The target is a bacterial methyltransferase.

Target sequence: MNRAAYNAIAPRWDEARRSFYGREQFYLDTLLAGVPSGATVLDAGCGTGRPMAEYVIARGMRVVGYDQSEGMLALARQRFPEQRWICAALENCEFDGGEAAEGKREDAETGGARYAAAICWDALFHIERHHHQTILRRIRDRLHPGARLMLTCGGSEHPAFTDTMFGETFFYDSHTPEETLALLAGLGFRPLVAEFMNPPTGGRDKGRYAVVAQLG

Starting nanobody (VHH), numbered sequentially rather than by an antibody scheme: QLQLQESGPGLVKPSETLSLTCTVSGGSISDSAYYWGWIRQPPGKGLEWIGHIEYDGSTDYNPSLENRVTISVDTSKNQFSLKLSSVTAADTAVYYCARGFYGGFGSVLFGYRGQGTLVTVSS

Computed backbone of the complex, before any changes:
Amino acid sequence: MNRAAYNAIAPRWDEARRSFYGREQFYLDTLLAGVPSGATVLDAGCGTGRPMAEYVIARGMRVVGYDQSEGMLALARQRFPEQRWICAALENCEFDGGEAAEGKREDAETGGARYAAAICWDALFHIERHHHQTILRRIRDRLHPGARLMLTCGGSEHPAFTDTMFGETFFYDSHTPEETLALLAGLGFRPLVAEFMNPPTGGRDKGRYAVVAQLG
Amino acid sequence: QLQLQESGPGLVKPSETLSLTCTVSGGSISDSAYYWGWIRQPPGKGLEWIGHIEYDGSTDYNPSLENRVTISVDTSKNQFSLKLSSVTAADTAVYYCARGFYGGFGSVLFGYRGQGTLVTVSS
């Protein structure tokens, strides 16, 4: 969903989304607590690489970013050419790092990268909710024991819907915050942060919920 | 390039109205893709969304403040403004104007903001 729409708006998105809003830096600091310099962080739904991957890189870490939009990834690759930027739909990938990096693999039988932390920010709710558990499970399977995951989900109960952004139509779907926390618990995560970024205010705003959770 | 500049009195007496203006340059306040908002940060606390105005003139306000807040536009000056009535010391904060866009899932993302201006409420 939304691949063509994001391709169409990628330059406008990049101009408009330059910095953190709300408590996003706090969530990233919580995610990265105890993560050493040089560690690899997964960014599932990385967009243009800004501001999330940009912050991770500035902390001396490496990023493996996944996004289905080549238009968004073109900007990420231009900005941070030394990182890995993989074009894939999140529901259709294994987060193996593509090039199961020879320098990063401790043991060949795992068949791919393991990550010190993972981000899935403003990405999951562009995908039909029946895929969300599988995506989160695949992310979990790539995390080191005790690693943390940072994600957003929708903030209220509602059916899937469409809306416009920069003149393009986008699809949205999400489990409720309670359902998302239950999915995470079933996958072995416990929440460290679980709060509204934007509580639902009626009308168009369905709310947005932030989770930072630790595996294991 | 886009610039947002807050202006207004830095000191307001209790029970009076706090009034701020944001001057937009390098972009048009009438651009239907964008939302124009006010955010504040009280000393030692997090950012609090106050409200915004849409391209069609519709406003949306933080429910905790909605009875005291008015946001308006002056398209001839490329400006938008905040009025917050009946202020108390709790309204002391750095006030930012911001440009937002609909960032998905029914929310406006304010990913671009001005430098901020401190407003102190004191007698």

All structures and binding outcomes here are computed predictions, not measurements.

## Trial 1: position 105

With aspartate in place of Phe105, in its CDR3 loop, the nanobody is predicted to bind far worse than the starting design, which remains the current lead. Phe105 nestles among target residues that include Phe125, His158, Phe161, Tyr172 and Asp173. The variant cannot be placed reliably on the target, probably because a small charged group suits this largely aromatic pocket so poorly.

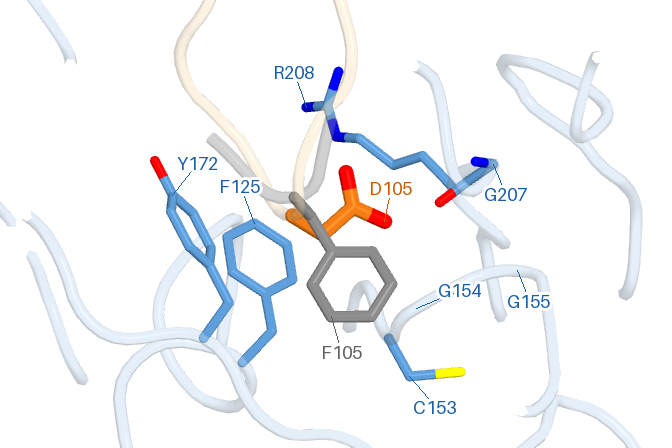
Aspartate (orange) in place of Phe105 (gray), with target residues including Phe125, Gly154 and Tyr172 in blue. The close-ups each come from a single predicted structure, whose polar contacts are dashed; the text follows the consensus of the predictions, so the two can differ.

## Trial 2: positions 104 and 105

Proline in place of Gly104 and tyrosine in place of Phe105 are predicted to be tolerated, performing about as well as the current lead without replacing it. Tyr105 keeps a ring in the pocket and adds a backbone hydrogen bond to target Tyr172. Where glycine only grazed the surface, Pro104 rests against target Trp13, Asp122, Phe125 and Met165. Losses elsewhere, including the hydrogen bond from binder Tyr102 to target Asp163, may offset these gains.

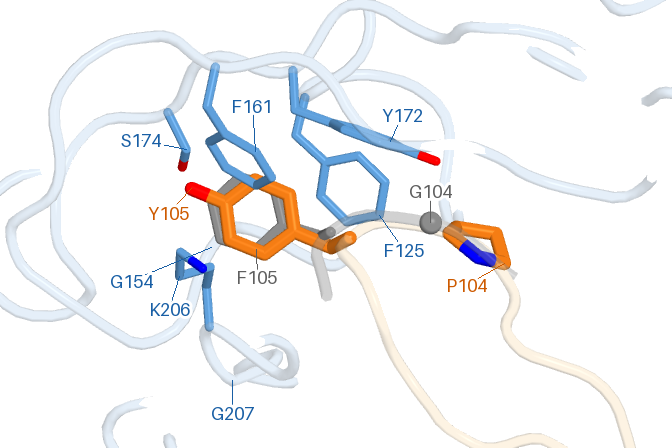
Tyrosine in place of Phe105 and proline in place of Gly104, with target Phe125, Phe161 and Tyr172.

## Trial 3: positions 99, 102 and 106

Tyrosine in place of Arg99, threonine in place of Tyr102 and asparagine in place of Gly106 come out far behind in the prediction. Arg99 contributes little contact, but Tyr102 hydrogen-bonds to target Asp163 and lies against Thr164, Met165 and Arg204, while binder Gly106 pairs backbone to backbone with target Asp205. No dependable complex emerges for the variant, and the blame cannot be divided among its edits.

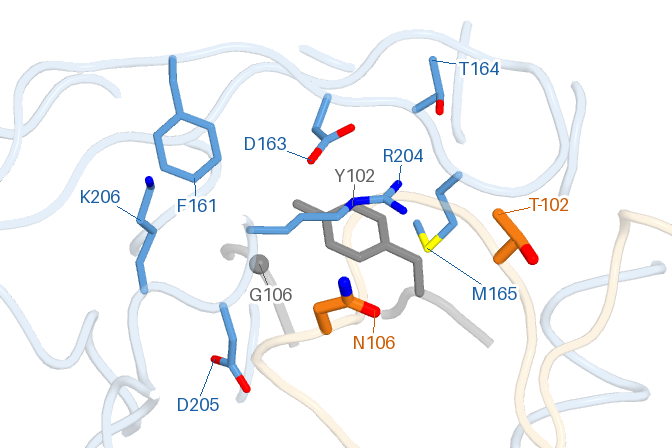
Threonine in place of Tyr102 and asparagine in place of Gly106, overlaid on the earlier pose beside target Asp163, Arg204 and Asp205.

## Trial 4: position 105

Serine in place of Phe105 makes a poorer predicted binder. The ring that met target Phe125, Phe161 and Tyr172 is gone, and the binding position becomes uncertain. Because serine is neutral, charge is unlikely to be the whole explanation for trial 1: the pocket seems to need filling.

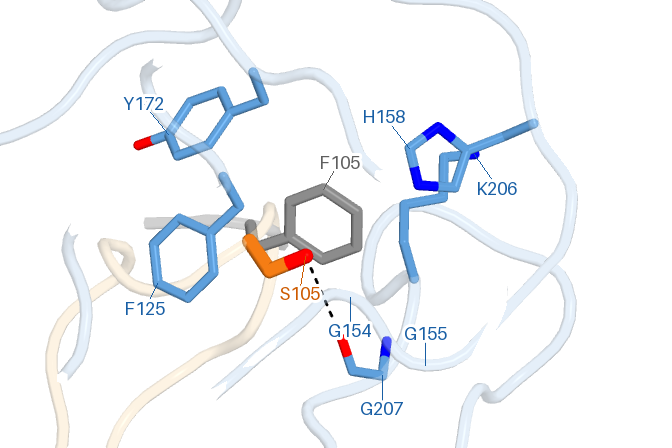
Serine in place of Phe105, with target Phe125, His158 and Tyr172.

## Trial 5: position 106

Asparagine in place of Gly106, now alone, is predicted to be damaging. Glycine's backbone bond to target Asp205 gives way to hydrogen bonds with target Asp163 and the Arg204 backbone, plus contact with Phe161. Meanwhile binder Tyr102 loses its hold on Asp163, and binder Phe101 parts from target Arg17. The new side chain may win its contacts at the expense of the surrounding loop.

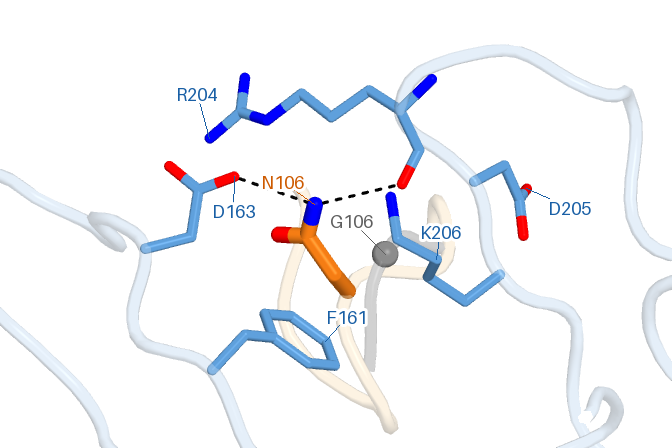
Asparagine in place of Gly106, with target Asp163, Arg204 and Asp205.

## Trial 6: positions 102, 105 and 106

A design with leucine in place of both Tyr102 and Phe105, and alanine in place of Gly106, is a far poorer predicted binder. It finds no convincing fit. Leucine preserves hydrophobicity but offers neither Tyr102's hydroxyl nor Phe105's flat ring, and alanine restricts the backbone near target Asp205. Any of these could contribute.

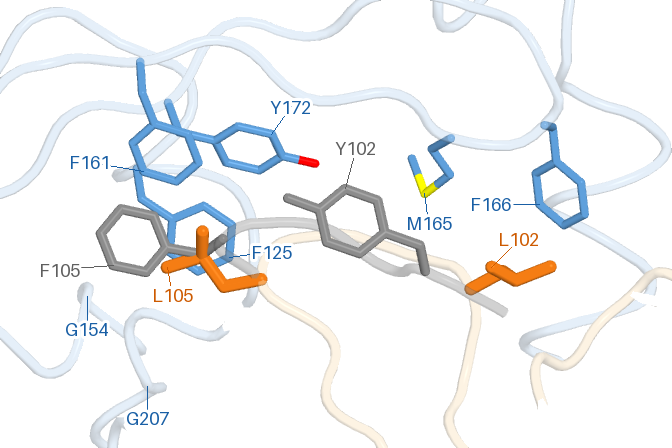
Leucine in place of Phe105 and of Tyr102, with target Phe125, Phe161 and Met165.

## Trial 7: positions 99, 101 and 102

Methionine in place of Arg99, leucine in place of Phe101 and threonine in place of Tyr102 are predicted to be very damaging. In the current lead, Phe101 covers a mostly hydrophobic target patch of Trp13, Ala16, Arg17, Met165 and Phe166. Removing its ring along with its neighbor's plausibly strips away much of the loop's grip, though the variant's placement is too uncertain to show this.

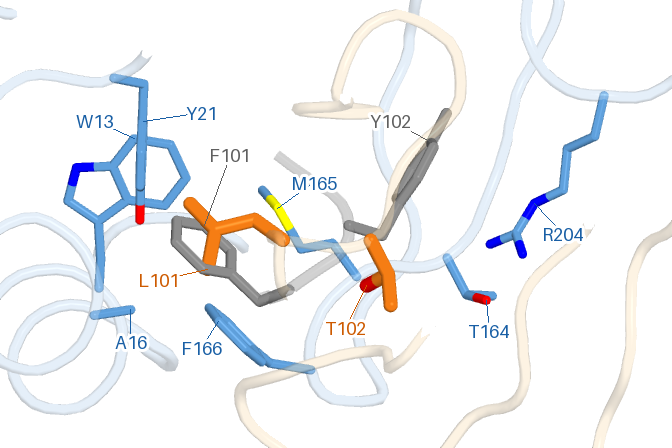
Leucine in place of Phe101 and threonine in place of Tyr102, with target Trp13, Met165 and Phe166.

## Trial 8: positions 99 and 103

With asparagine in place of Arg99 and isoleucine in place of Gly103, the design comes out ahead in the prediction and becomes the current lead. Gly103 hardly met the target, whereas Ile103 reaches its Trp13, Asp122 and Arg208. Asn99 makes no lasting contact. Binder Glu54 also gains a salt bridge to target Arg204, although binder Gly111 loses its bond to target Ser19. Filling unused space with isoleucine is an appealing explanation, but neither edit is tested alone.

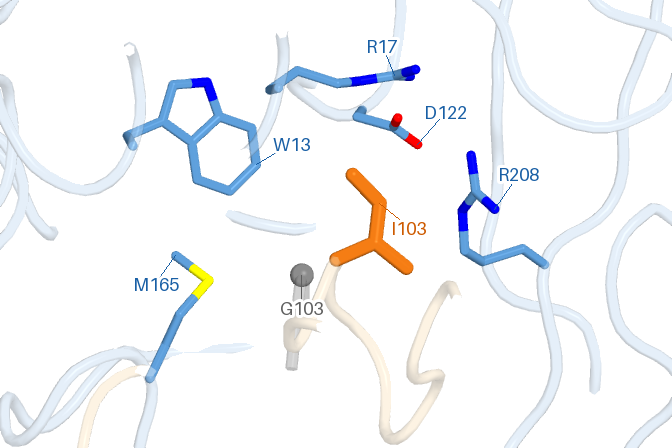
Isoleucine in place of Gly103, with target Trp13, Asp122 and Arg208.

## Trial 9: positions 110 and 112

Given lysine in place of Phe110 and tryptophan in place of Tyr112, the nanobody is predicted to bind far worse than the current lead. Lys110, like the phenylalanine, only brushes target Tyr21. Tyr112 leans on target Arg18 and hydrogen-bonds to it, while tryptophan holds no stable contact. That loss may matter, but so may the new charge at position 110.

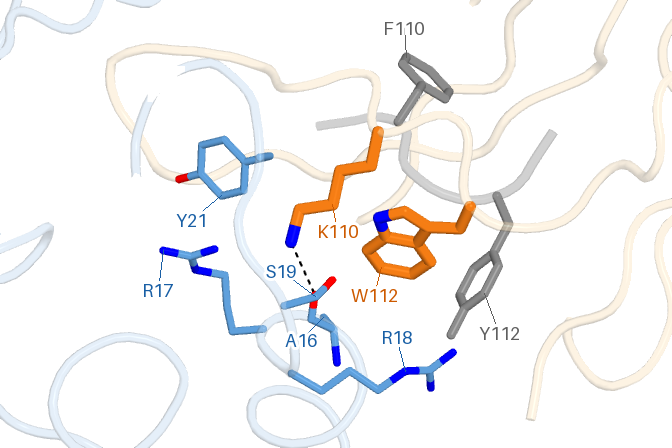
Lysine in place of Phe110 and tryptophan in place of Tyr112, with target Arg18 and Tyr21.

## Trial 10: position 101

Methionine in place of Phe101 falls far behind in the prediction. The phenyl ring touches target Trp13, Ala16, Arg17, Tyr21 and Phe166, and without it no well-defined complex appears. This isolated edit suggests that the patch favors a rigid aromatic face over a flexible hydrophobic chain.

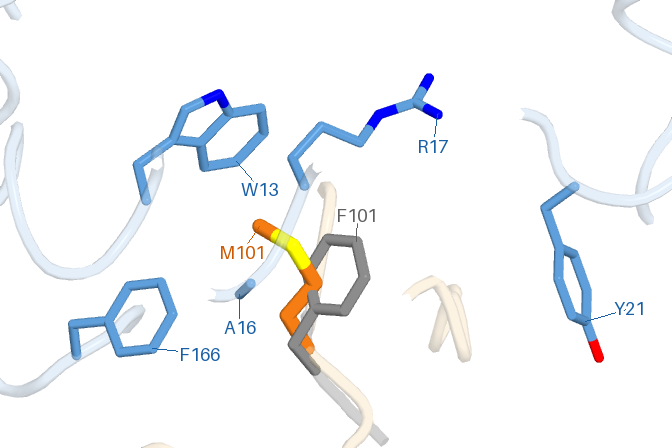
Methionine in place of Phe101, with target Trp13, Tyr21 and Phe166.

## Trial 11: positions 105 and 106

Valine in place of Phe105 and lysine in place of Gly106 yield a much poorer predicted binder. Its position on the target is unresolved. Valine is probably too short for the pocket that Phe105 fills, and lysine may bring unwelcome bulk and charge where glycine skims target Arg204 and Lys206.

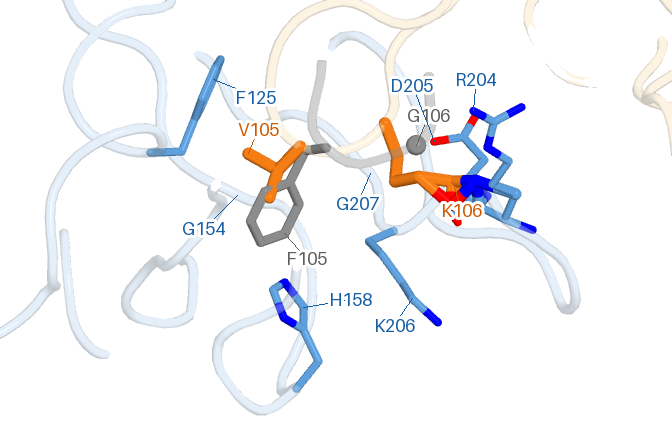
Valine in place of Phe105 and lysine in place of Gly106, with target Phe125, Arg204 and Lys206.

## Trial 12: position 110

Leucine in place of Phe110 is predicted to be strongly damaging. Leucine actually sits more firmly against target Tyr21 than phenylalanine does, but binder Phe101 loses that same tyrosine and binder Tyr102 loses target Met165. The edit may disturb the loop's arrangement, although these modest changes do not explain so large a drop.

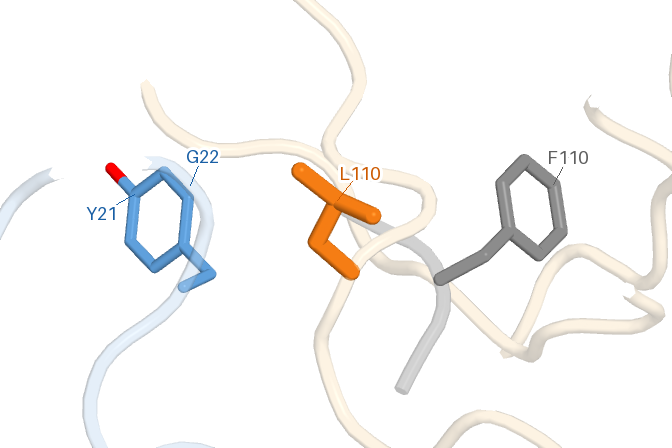
Leucine in place of Phe110, with target Tyr21 and Gly22.

## Trial 13: positions 32 and 106

With tyrosine in place of Ser32, in CDR1, and glutamine in place of Gly106, the design is predicted to bind much worse. Both original residues touch the target only lightly, Ser32 near its Arg12 and Gly167. Larger side chains might crowd either site, but there is no trustworthy model of the complex to check.

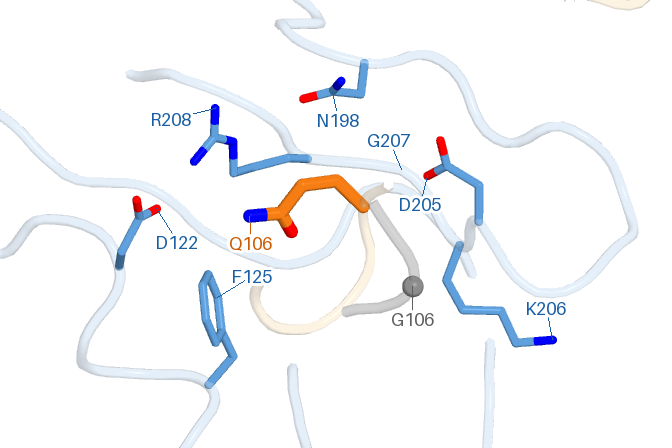
Glutamine in place of Gly106, with target Asn198, Asp205 and Arg208.

## Trial 14: positions 32 and 35

Threonine in place of Ser32 and aspartate in place of Tyr35 come out behind in the prediction. Thr32 has no persistent target partner. Asp35 forms a salt bridge with target Arg204, replacing tyrosine's hydrogen bond and packing there, and binder Asp60 gains a bond to that arginine's backbone. These contacts look favorable and leave the result unexplained.

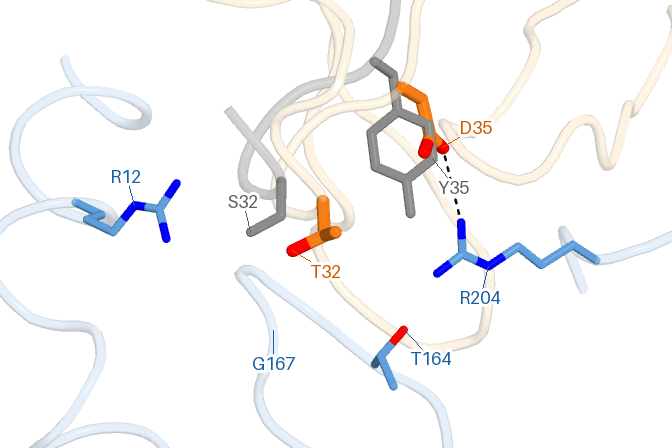
Aspartate in place of Tyr35 and threonine in place of Ser32, with target Arg12 and Arg204.

## Trial 15: position 110

Serine in place of Phe110 makes a better predicted binder, which becomes the current lead. Serine merely exchanges a faint contact with target Tyr21 for one with Ala16, but the nanobody shifts. Its framework Trp49 now meets target Pro199, and its CDR2 Asp60 hydrogen-bonds to target Thr201. Binder Tyr35 releases target Arg204, and binder Phe101 leaves target Arg17 and Tyr21. Since leucine fares so badly here, the benefit may come from a small polar residue allowing this new seating.

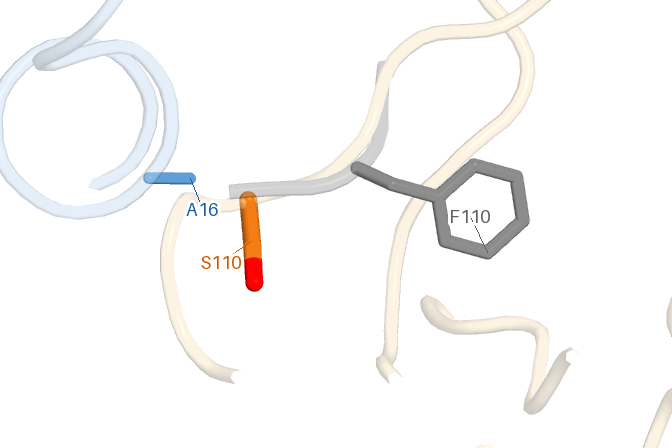
Serine in place of Phe110 near target Ala16, with the old binder overlaid on the new pose.

## Trial 16: positions 35, 99 and 105

Isoleucine in place of Tyr35, arginine in place of Asn99 and tyrosine in place of Phe105 are together predicted to be advantageous, and all pass into the current lead. The restored Arg99 forms a salt bridge with target Glu15, where asparagine had no partner. Tyr105 keeps the pocket contacts and adds target Gly207, while position 35 has no steady contact before or after. Hydrogen bonds also appear from binder Tyr34 to target Arg12 and from binder Ser110 to the backbone of target Ser19. No single edit can claim the gain.

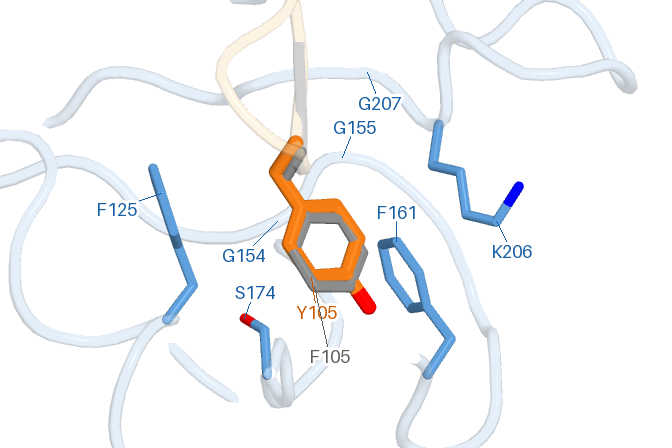
Tyrosine in place of Phe105, with target Phe125, Phe161 and Gly207.

## Trial 17: positions 31, 99 and 103

Tyrosine in place of Asp31, histidine in place of Arg99 and arginine in place of Ile103 leave the design far behind the current lead in the prediction. The salt bridges from Asp31 to target Arg12 and from Arg99 to target Glu15 disappear. So does Ile103's snug fit against target Trp13, Asp122, Met165 and Arg208. The binder moves, and its new side chains scarcely reach the target, so lost charge pairing and lost packing may both contribute.

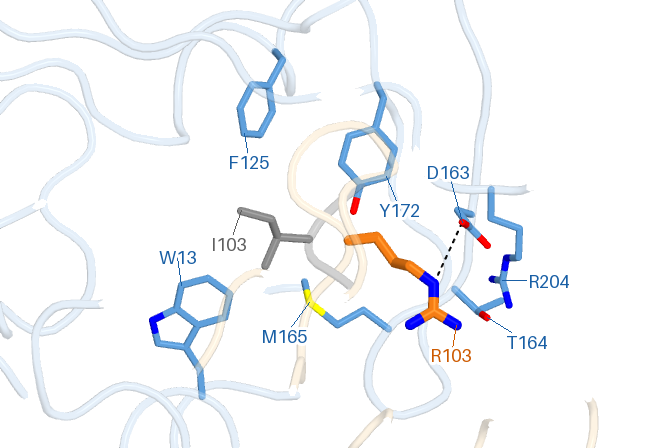
Arginine in place of Ile103, with target Trp13, Met165 and Tyr172.

## Trial 18: positions 102, 104 and 106

With arginine in place of Tyr102, asparagine in place of Gly104 and isoleucine in place of Gly106, the nanobody is predicted to bind far worse. Where tyrosine lay against target Arg204 and Asp205, Arg102 forms salt bridges with target Asp163 and Asp205 but sits close to the like charge of Arg204. Asn104 adds hydrogen bonds to target Tyr6, His126 and Tyr172. Ile106 trades glycine's bond to Asp205 for contact with target Asn198, Gly207 and Arg208. The binder also shifts, and its Asp31 and Tyr34 lose their bonds to target Arg12, a cost that may outweigh the local gains.

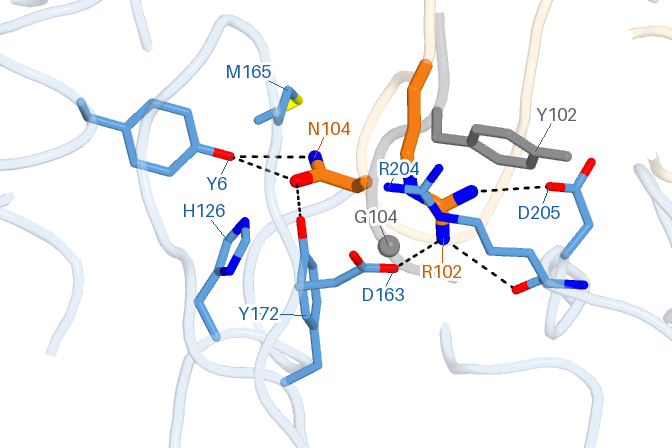
Asparagine in place of Gly104 and arginine in place of Tyr102, with target Tyr6, Asp163, Tyr172 and Arg204.

## What this target wants

The best design comes from trial 16 and is predicted to bind far better than the start, with a confidently modelled interface. It differs from the start by Ile35, Ile103, Tyr105 and Ser110.

Final sequence: QLQLQESGPGLVKPSETLSLTCTVSGGSISDSAYIWGWIRQPPGKGLEWIGHIEYDGSTDYNPSLENRVTISVDTSKNQFSLKLSSVTAADTAVYYCARGFYIGYGSVLSGYRGQGTLVTVSS

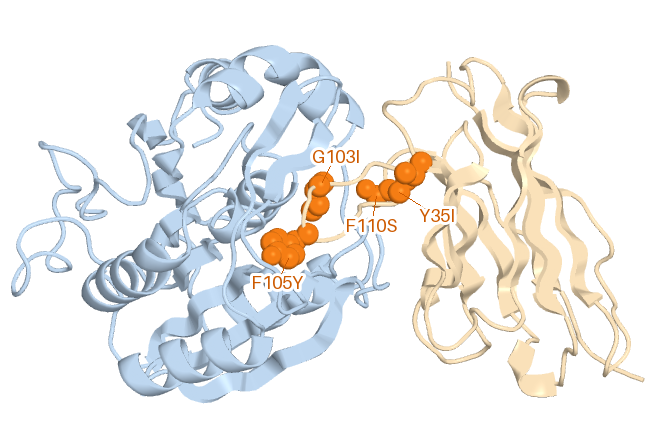
The whole final complex, with the target pale blue, the binder pale orange and side chains that differ from the start as orange spheres.

The predictions favor a CDR3 anchored by aromatic rings: phenylalanine at 101 against target Trp13 and Phe166, and phenylalanine or tyrosine at 105 among target Phe125, Phe161 and Tyr172. They also favor glycine at 106, whose backbone bonds to target Asp205, and a small polar serine at 110.

Evidence from combined edits supports hydrophobic isoleucine at 103, tyrosine at 102 beside target Arg204, and tyrosine at 112 beside target Arg18. It likewise supports pairing binder Asp31 with target Arg12, and binder Arg99 with target Glu15.

The predictions disfavor removing the anchoring rings, adding a side chain at 106, or putting leucine at 110. Extra hydrogen bonds and salt bridges do not by themselves improve predicted binding, so each is best weighed against what the rest of the interface gives up.